The target is a cupin type-2 domain-containing protein, and the chain shown may be only one domain of it. Cupins are built around a small β-barrel.

Target sequence: MSNKNEIVKEMIFPIGDKNNAFKDYFVGQSYLNMLTTERVGIGNVTFEPKCRNNWHIHHKGGQILLVTGGRGYYQEWGKEARELFPGDVVNIPPEVKHWHGASKDSWFSHLAVEVPADGASNEWLEAVSDDDYNKLK

The site combines several surfaces. A polar loop, D17 to A21, leads into the aromatic residues F22, Y25 and F26. Beside it, strand residues L32, M34 and A112 form a greasy patch, with T37 at its edge. Acidic E114 and E123 lie on strands, H59 and K60 add basic or polar character, and the stretch from D118 to N122 exposes much of its backbone.

The binder is a three-helix miniprotein of 79 residues.

Starting binder sequence: GEEEVDELIQEAAKRFLKLMKRFNKRRRNKGDDSAYKQLKEDLKELMDELVEEFSKDHGVSEEEARRIVRLAAAMANLH

Predicted starting complex, target first:
């Protein structure tokens, strides 16, 4: 079971600051560090155990996750959750309702690559309930 | 300082997220073309407003304000 001190020691990219601007769209505490913003936005996103974002949709562009630490989940609406480990890649298609975040007992960290597209936007939806989340391992 | 700049970035990102919420509601209600036209106008207005506010009221140069605003827009998933 990893803790903050352990995951921070293993980080290749800086964890950044608490993700306060997005607090209404996450359950739990996450951290965000924008690594580059020109031409292609890339951020380093880190989730404390149990932390996950709300259901959401990437319009037009989509997003690519490159898992760098810990253990987490990715789930598309209506499908089974997929467990994620360092080295996993999730190529999230546009227009698909999904969420991702940490497992119950581990930090989770990934790079987020924002796929460029004219009119790209994110639409944040409902929280992933504790009832649904706690069914995961 | 660096802490104040981080606070400005977070505040700007919150405002871009509110703009995106209005955009998505408009897109659902009125369709894509109308919503994107309004988004372009609202985005320009918000960015200009934030640059002016940060440079006049928070003691950062206009160049630094533009950097802060562009970073916050990227955080809110606007390119």
């Amino acid at each position: 079971m990893s803790n903050k001190n352990e995951i921070v020691k293993e980080m290749i990219f800086p964890i950044g600051d608490k993700n306060n601007a997005f607090k209404d769209y996450f359950v739990g505490q996450s951290y965000l560090n924008m690594l580059t913003t020109e031409r292609v936005g890339i951020g380093n996103v880190t989730f404390e155990p149990k932390c996950r974002n709300n259901w959401h949709i990437h319009h037009k562009g989509g997003q690519i996750l490159l898992v760098t630490g810990g253990r987490g989940y990715y789930q598309e609406w209506g499908k089974e959750a997929r467990e994620l480990f360092p080295g996993d890649v999730v190529n999230i298609p546009p227009e698909v309702k999904h969420w991702h975040g940490a497992s119950k007992d581990s930090w989770f960290s990934h790079l987020a690559v924002e796929v460029p597209a004219d009119g790209a936007s994110n639409e944040w939806l409902e929280a992933v309930s504790d009832d649904d989340y706690n069914k995961l391992k | 300082g660096e802490e104040e700049v981080d606070e400005l970035i977070q505040e700007a990102a919150k405002r871009f997220l509110k703009l995106m919420k209005r955009f998505n509601k408009r897109r659902r209600n009125k369709g894509d073309d109308s919503a994107y036209k309004q988004l372009k106008e609202d985005l320009k207005e918000l960015m200009d407003e934030l640059v002016e506010e940060f440079s006049k009221d928070h003691g950062v140069s206009e160049e630094e304000a533009r950097r802060i605003v562009r970073l916050a827009a990227a955080m809110a998933n606007l390119h």

Its helix 1 spans the site from the D17 loop to E123. There, binder D6 sits near target D17, L17 covers A21, F22 and Y25, and R27 and R28 pair with E123. From helix 2, Y36 meets K60 and G119. Helix 3 sets L71 and M75 against the strand patch, A74 against T37 and N77 against N122. The structures, like every shift in binding described here, are computed, not observed in an experiment.

### K14P, R28Y and A74L

This variant changes three binder residues at once: K14P and R28Y in helix 1, and A74L in helix 3. It is a far poorer predicted binder than the starting design, which remains the running best. Before the change, K14 lies against target A21, R28 forms a salt bridge with E123, and A74 touches T37. Afterward the model gives no trustworthy placement, so the new contacts cannot be read. Proline fits poorly inside a helix, which may contribute, but the three substitutions are not separated.

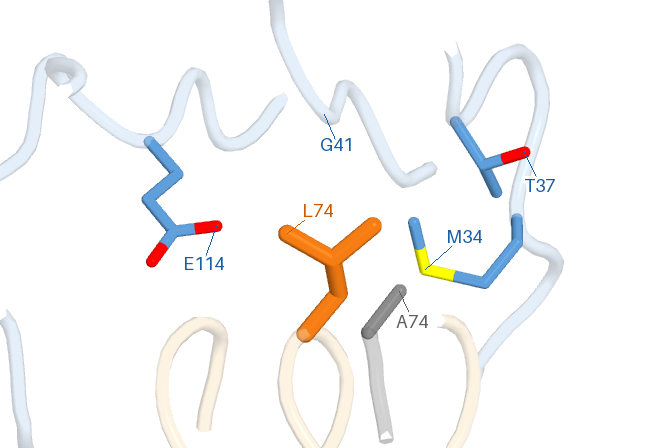
Close-up of binder A74L, with the old side chain in gray, the new one in orange and target residues M34, T37, G41 and E114 in blue. Here and below, any dashes link polar atoms that lie close in one sampled model; the discussion ignores those that don't recur across predictions.

### N77K

A single substitution near the end of helix 3, N77K, is computed to be favorable, and it is carried forward into the running best. N77 only rests against target N122. K77 reaches E114, forming a salt bridge, while its backbone hydrogen-bonds to N122. Elsewhere, binder D32 gains a salt bridge with K60, but R27 loses its own with E123. The likely reason for the gain is charge: a positive side chain suits the acidic E114 better than a neutral one.

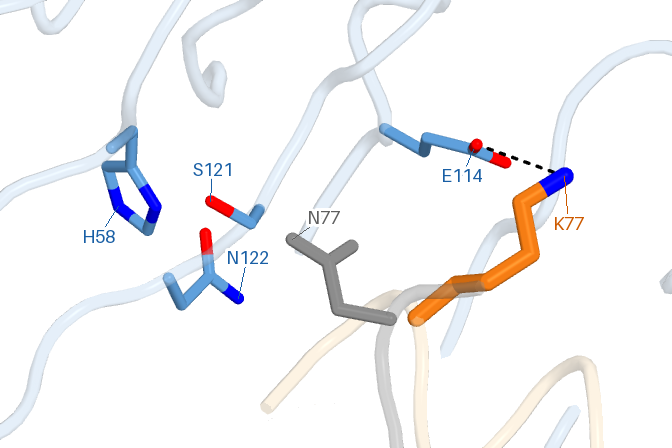
Close-up of binder N77K beside target residues H58, E114, S121 and N122.

### F23Y

In the middle of helix 1, F23Y adds one hydroxyl to an aromatic ring. Predicted affinity increases, and Y23 joins the running best. F23 packs against target S121. Y23 keeps that contact, adds packing on G119 and hydrogen-bonds to the G119 backbone. The improvement comes even though K77 loses its salt bridge with E114 in this model. A plausible reading is that the hydroxyl satisfies exposed backbone that phenylalanine cannot.

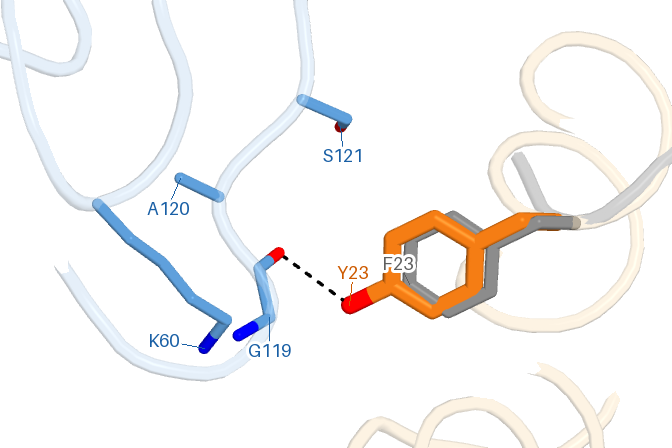
Close-up of binder F23Y beside target residues K60, G119, A120 and S121.

### D6Y

Near the start of helix 1, D6Y replaces an acid with a large aromatic. The variant is computed to be neutral, about level with the running best, and is not adopted. D6 places a negative charge close to target D17, which is also negative. Y6 removes that clash of charges, packs on D17, and hydrogen-bonds to N20 and to the backbone of K18. The K77 salt bridge with E114 also returns. These contacts look richer, yet they do not explain why the prediction stays flat.

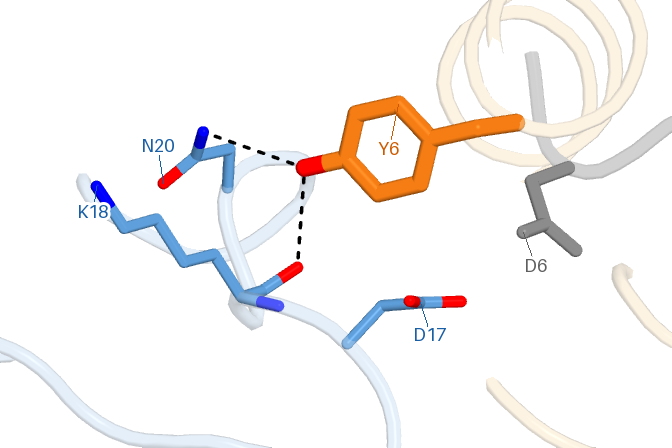
Close-up of binder D6Y beside target residues D17, K18 and N20.

### D6Y, A13V and H79N

Here D6Y returns together with A13V in helix 1 and H79N at the chain's end. The combination is a better predicted binder, and all three substitutions enter the running best. Y6 makes the same contacts with D17, K18 and N20 as before. V13 touches A21 as well as F22, where A13 reaches only F22. N79 gives up H79's contacts with N19, F26 and W124, but keeps F22 and gains a backbone hydrogen bond to N122. Since D6Y alone is neutral, the gain seems to need A13V, H79N or the combination; which one matters is unresolved.

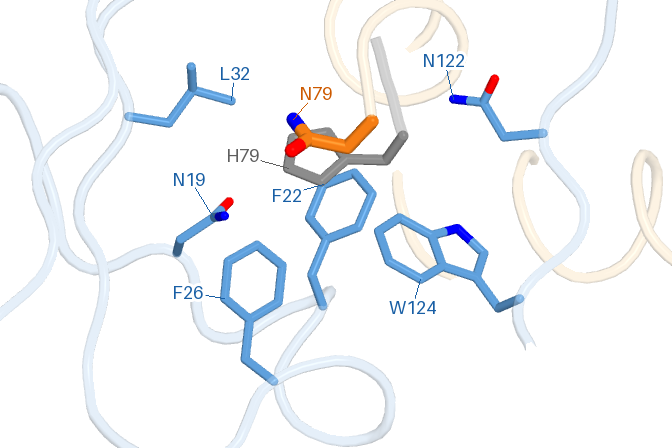
Close-up of binder H79N beside target residues N19, F22, F26, L32, N122 and W124.

### A74S

On helix 3, A74S swaps one small side chain for another that is slightly larger and polar. It makes no real difference to predicted affinity, so A74 stays in the running best. Both residues pack on target T37. The backbone hydrogen bond from N79 to N122 disappears, without a visible penalty. The near-identical size of alanine and serine probably accounts for the flat result.

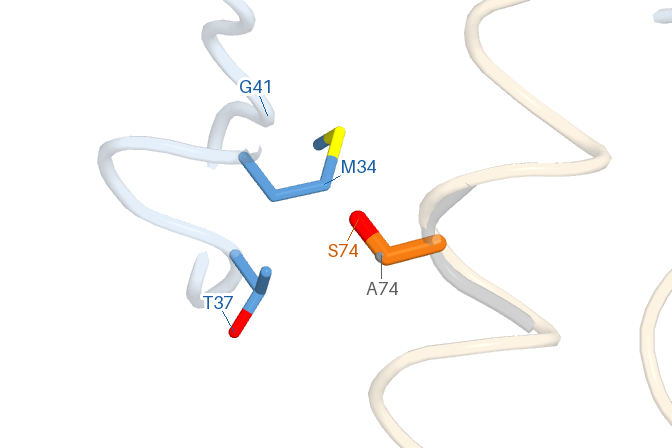
Close-up of binder A74S beside target residues M34, T37 and G41.

### R27M

Toward the end of helix 1, R27M trades a charged side chain for a long, uncharged one. This is a poorer predicted binder, and the running best keeps R27. The arginine hydrogen-bonds to target H59 and S121 while packing on H59. Methionine retains only the packing. Y23 also loses its contacts with G119 and S121, so the damage extends beyond the substituted position. The lost polar reach of arginine is the likeliest cause.

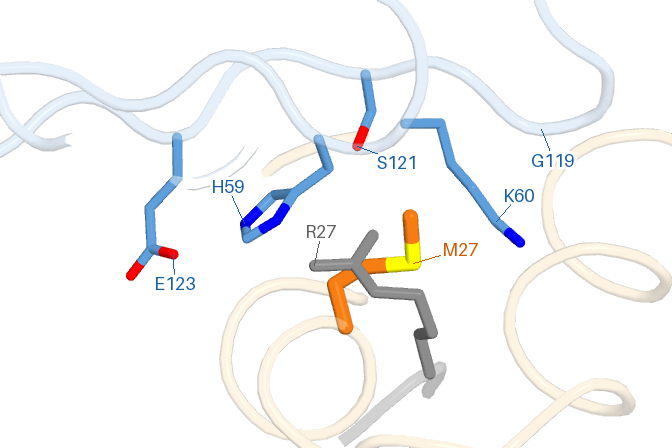
Close-up of binder R27M beside target residues H59, K60, G119, S121 and E123.

### L78I

At L78, in the last turn of helix 3, L78I exchanges one greasy side chain for another of equal size. Predicted affinity holds steady, and the running best is unchanged. L78 packs on target M34, A112 and E114, and its backbone hydrogen-bonds to Q63. I78 loses that bond but also touches L32 and G41. The similar size and greasiness of the two residues offer a reasonable explanation.

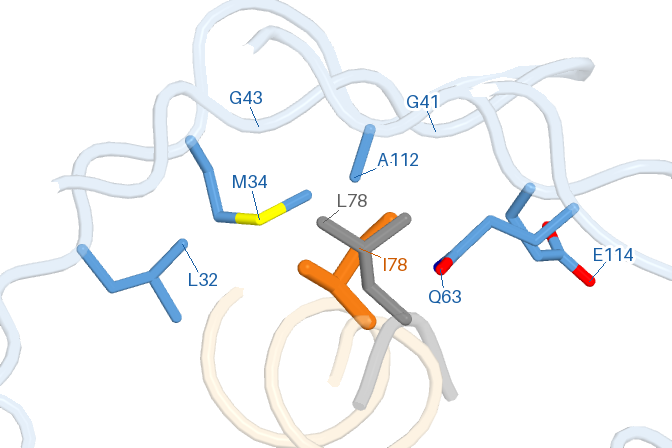
Close-up of binder L78I beside target residues L32, M34, G41, G43, Q63, A112 and E114.

### R26A, S34K and R70K

This variant carries R26A in helix 1, S34K in helix 2 and R70K in helix 3. Together they are computed to be neutral, and none is adopted. Neither the old nor the new side chains hold a steady contact with the target. R27 does lose its hydrogen bond to S121, evidently without much cost here. The simplest inference is that these positions lie outside the working interface.

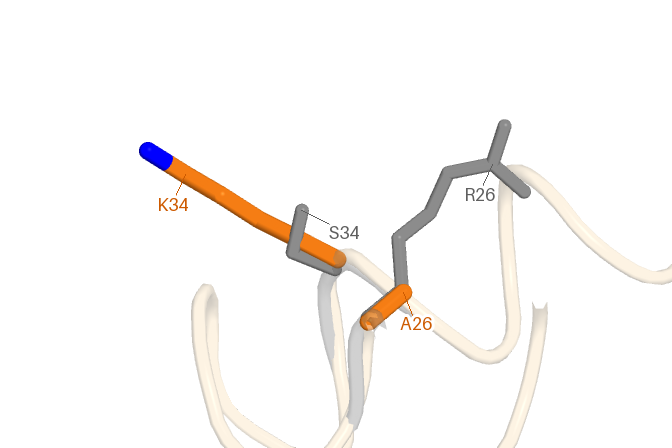
Close-up of binder R26A and S34K, with no target residue near enough to be drawn.

### V13Y

V13Y puts a bulky aromatic in helix 1, where the running best has a mid-sized valine. The substitution is computed to be strongly unfavorable, and V13 is retained. Both side chains pack on target A21 and F22, so the direct contacts look alike. Q10 loses its hydrogen bond to the N20 backbone, and R27 loses the one to S121. Tyrosine may simply be too large for this spot, but the listed contacts do not establish why the drop is so large.

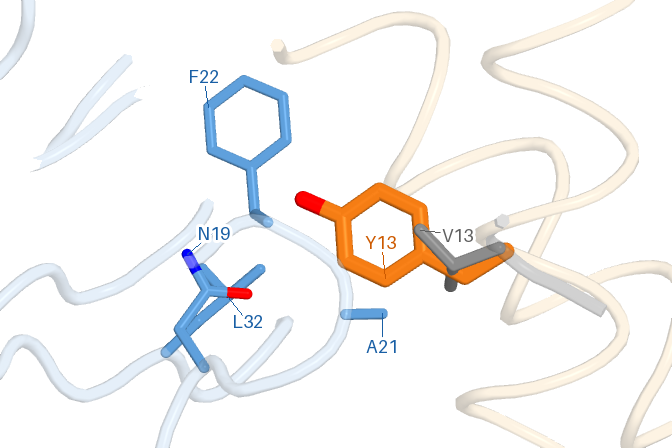
Close-up of binder V13Y beside target residues N19, A21, F22 and L32.

### D32L, A74R and K77L

Three substitutions come together: D32L in helix 2, with A74R and K77L in helix 3. Predicted affinity decreases, and the running best stands. L32 loses the salt bridge with target K60 and hardly touches it. L77 loses the one with E114, though its backbone still bonds to N122. R74, by contrast, gains a salt bridge with E114 and a hydrogen bond to the T37 backbone. The loss of two charge pairs may outweigh that gain, but no single substitution can be blamed.

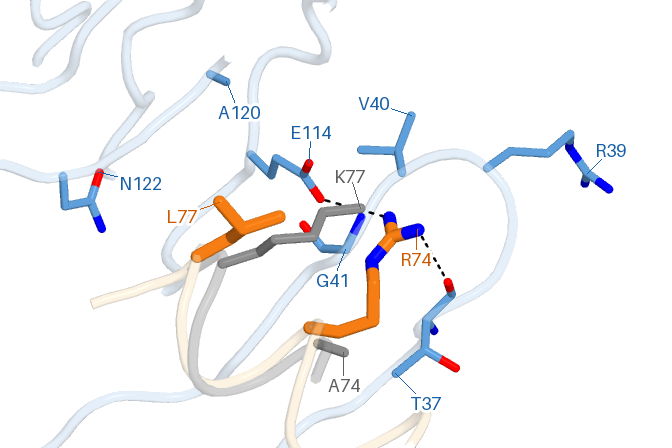
Close-up of binder A74R and K77L beside target residues T37, R39, V40, G41, E114, A120 and N122.

### R27M, K77P and N79F

R27M reappears, now with K77P in helix 3 and N79F at the chain's end. The trio is a far poorer predicted binder, and nothing is carried forward. In the running best, R27 bonds to target H59 and S121, K77 pairs with E114, and N79 packs on F22. The variant yields no reliable placement, so its contacts cannot be compared. R27M is unfavorable by itself, and proline within a helix may add to the harm, but the shares remain unknown.

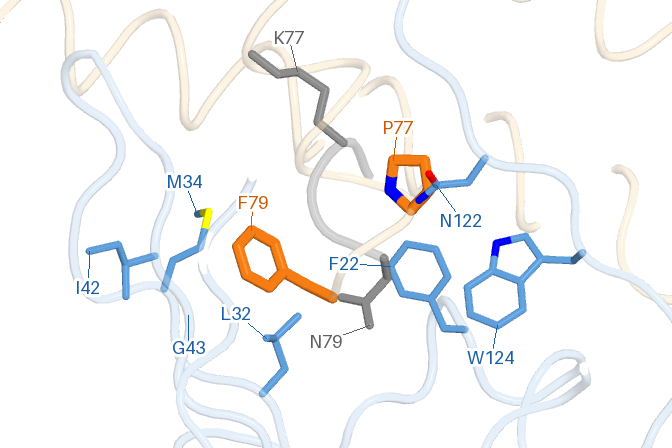
Close-up of binder N79F and K77P beside target residues F22, L32, M34, I42, G43, N122 and W124.

### Y6Q

Y6Q replaces the tyrosine near the start of helix 1 with a smaller polar residue. It is a poorer predicted binder, so Y6 stays. Glutamine still packs on target D17 but loses the hydrogen bonds to N20 and to the K18 backbone. The K77 salt bridge with E114 is lost too. Apparently polarity alone does not replace tyrosine's larger aromatic side chain here.

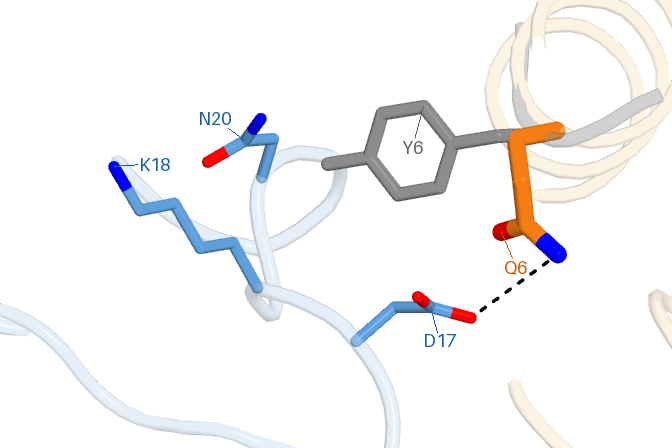
Close-up of binder Y6Q beside target residues D17, K18 and N20.

### L71I

In helix 3, L71I changes only the shape of a greasy side chain. The variant is predicted to bind about as well as the running best, which keeps L71. Leucine packs on target M34, whereas isoleucine makes only slight contact with M34 and T37. Why the weaker contact costs nothing is not clear from the model, though the greasy character is preserved.

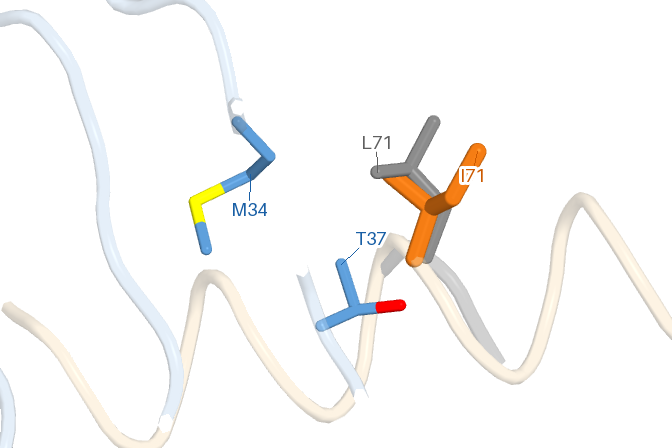
Close-up of binder L71I beside target residues M34 and T37.

### R27S

At R27, serine now takes arginine's place: R27S is short and uncharged. The substitution is computed to be unfavorable, and the running best keeps its arginine. S27 has no steady contact with the target, losing both the packing on H59 and the hydrogen bonds to H59 and S121. Y23 again loses G119 and S121. As with R27M, the missing polar reach is the probable reason.

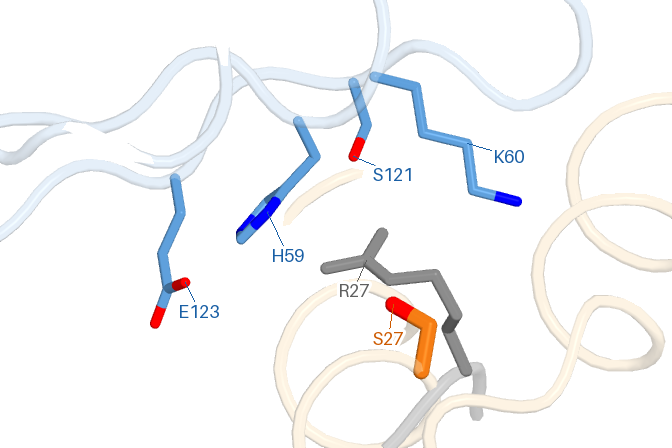
Close-up of binder R27S beside target residues H59, K60, S121 and E123.

### N24S

One helical turn before R28, N24S shortens a polar side chain. Predicted affinity decreases, and N24 is retained. Asparagine hydrogen-bonds to target S121 and to the N122 backbone; serine has neither bond and only packs on E123. M20 loses S121, and Y23 loses G119. Serine is polar as well, so its shorter reach is the likely fault.

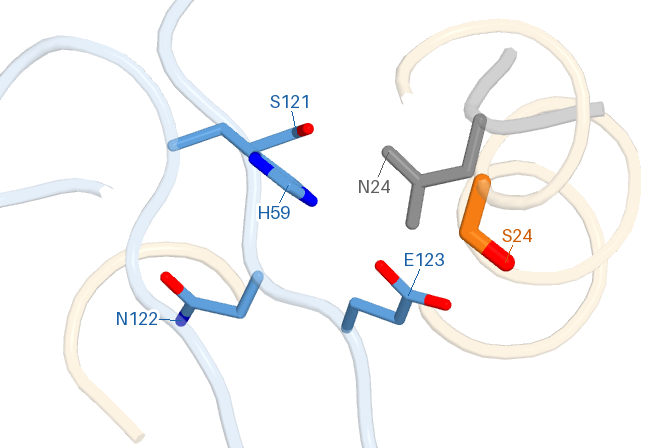
Close-up of binder N24S beside target residues H59, S121, N122 and E123.

### Y36A

Y36A strips the aromatic ring from helix 2's main contact point. The result is a poorer predicted binder, and Y36 stays in place. Tyrosine packs on target D118 and G119, while alanine barely reaches G119. Y23 also loses its packing on G119, and N79 its backbone bond to N122. Lost aromatic surface is the most direct explanation.

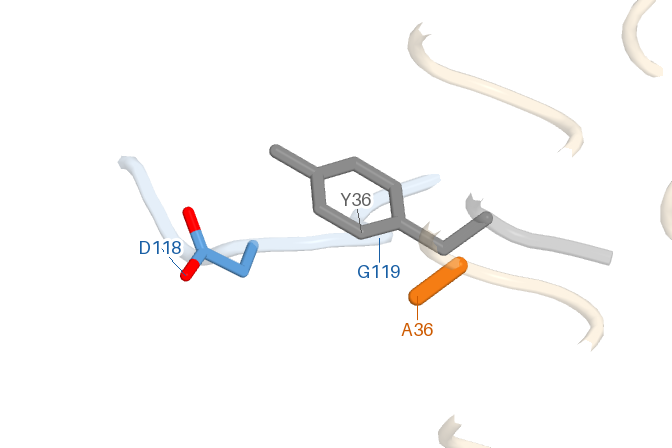
Close-up of binder Y36A beside target residues D118 and G119.

### The best design and what the target wants

The overall best design is the starting binder with D6Y, A13V, F23Y, N77K and H79N. It is a far better predicted binder than the starting design, though whether it binds in reality is unknown.

Final binder sequence: GEEEVYELIQEAVKRFLKLMKRYNKRRRNKGDDSAYKQLKEDLKELMDELVEEFSKDHGVSEEEARRIVRLAAAMAKLN

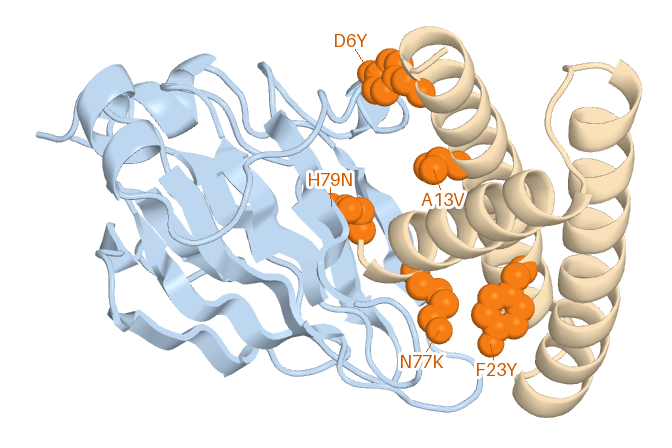
The whole final complex, with the target in pale blue, the binder in pale orange and the side chains that differ from the start as orange spheres.

For this target, the predictions favor a helix 1 rich in polar and aromatic reach. Arginine at position 27 is the most firmly supported choice, since both methionine and serine are poorer beside H59 and S121. Asparagine at 24 suits S121 and the N122 backbone, and tyrosine at 23 improves on phenylalanine by G119. On helix 2, Y36 supplies aromatic cover for D118 and G119.

Position 6 favors tyrosine over glutamine in the final setting, although replacing the original aspartate is neutral by itself. Position 13 appears to want something modest: valine arrives within a favorable combination, and tyrosine is strongly unfavorable.

On helix 3, lysine at 77 suits acidic E114. Positions 71 and 78 accept either leucine or isoleucine against the strand patch, and position 74 accepts alanine or serine by T37. The value of asparagine at 79 and of the D32 pairing with K60 is less certain, because each is tested only alongside other substitutions.

The predictions advise against trimming or neutralizing R27, shortening N24, removing the Y36 ring and crowding position 13. Proline within the helices is also best avoided, with the caution that both variants containing it carry other changes. Positions 26, 34 and 70, which do not touch the target, offer little to gain from the substitutions tried.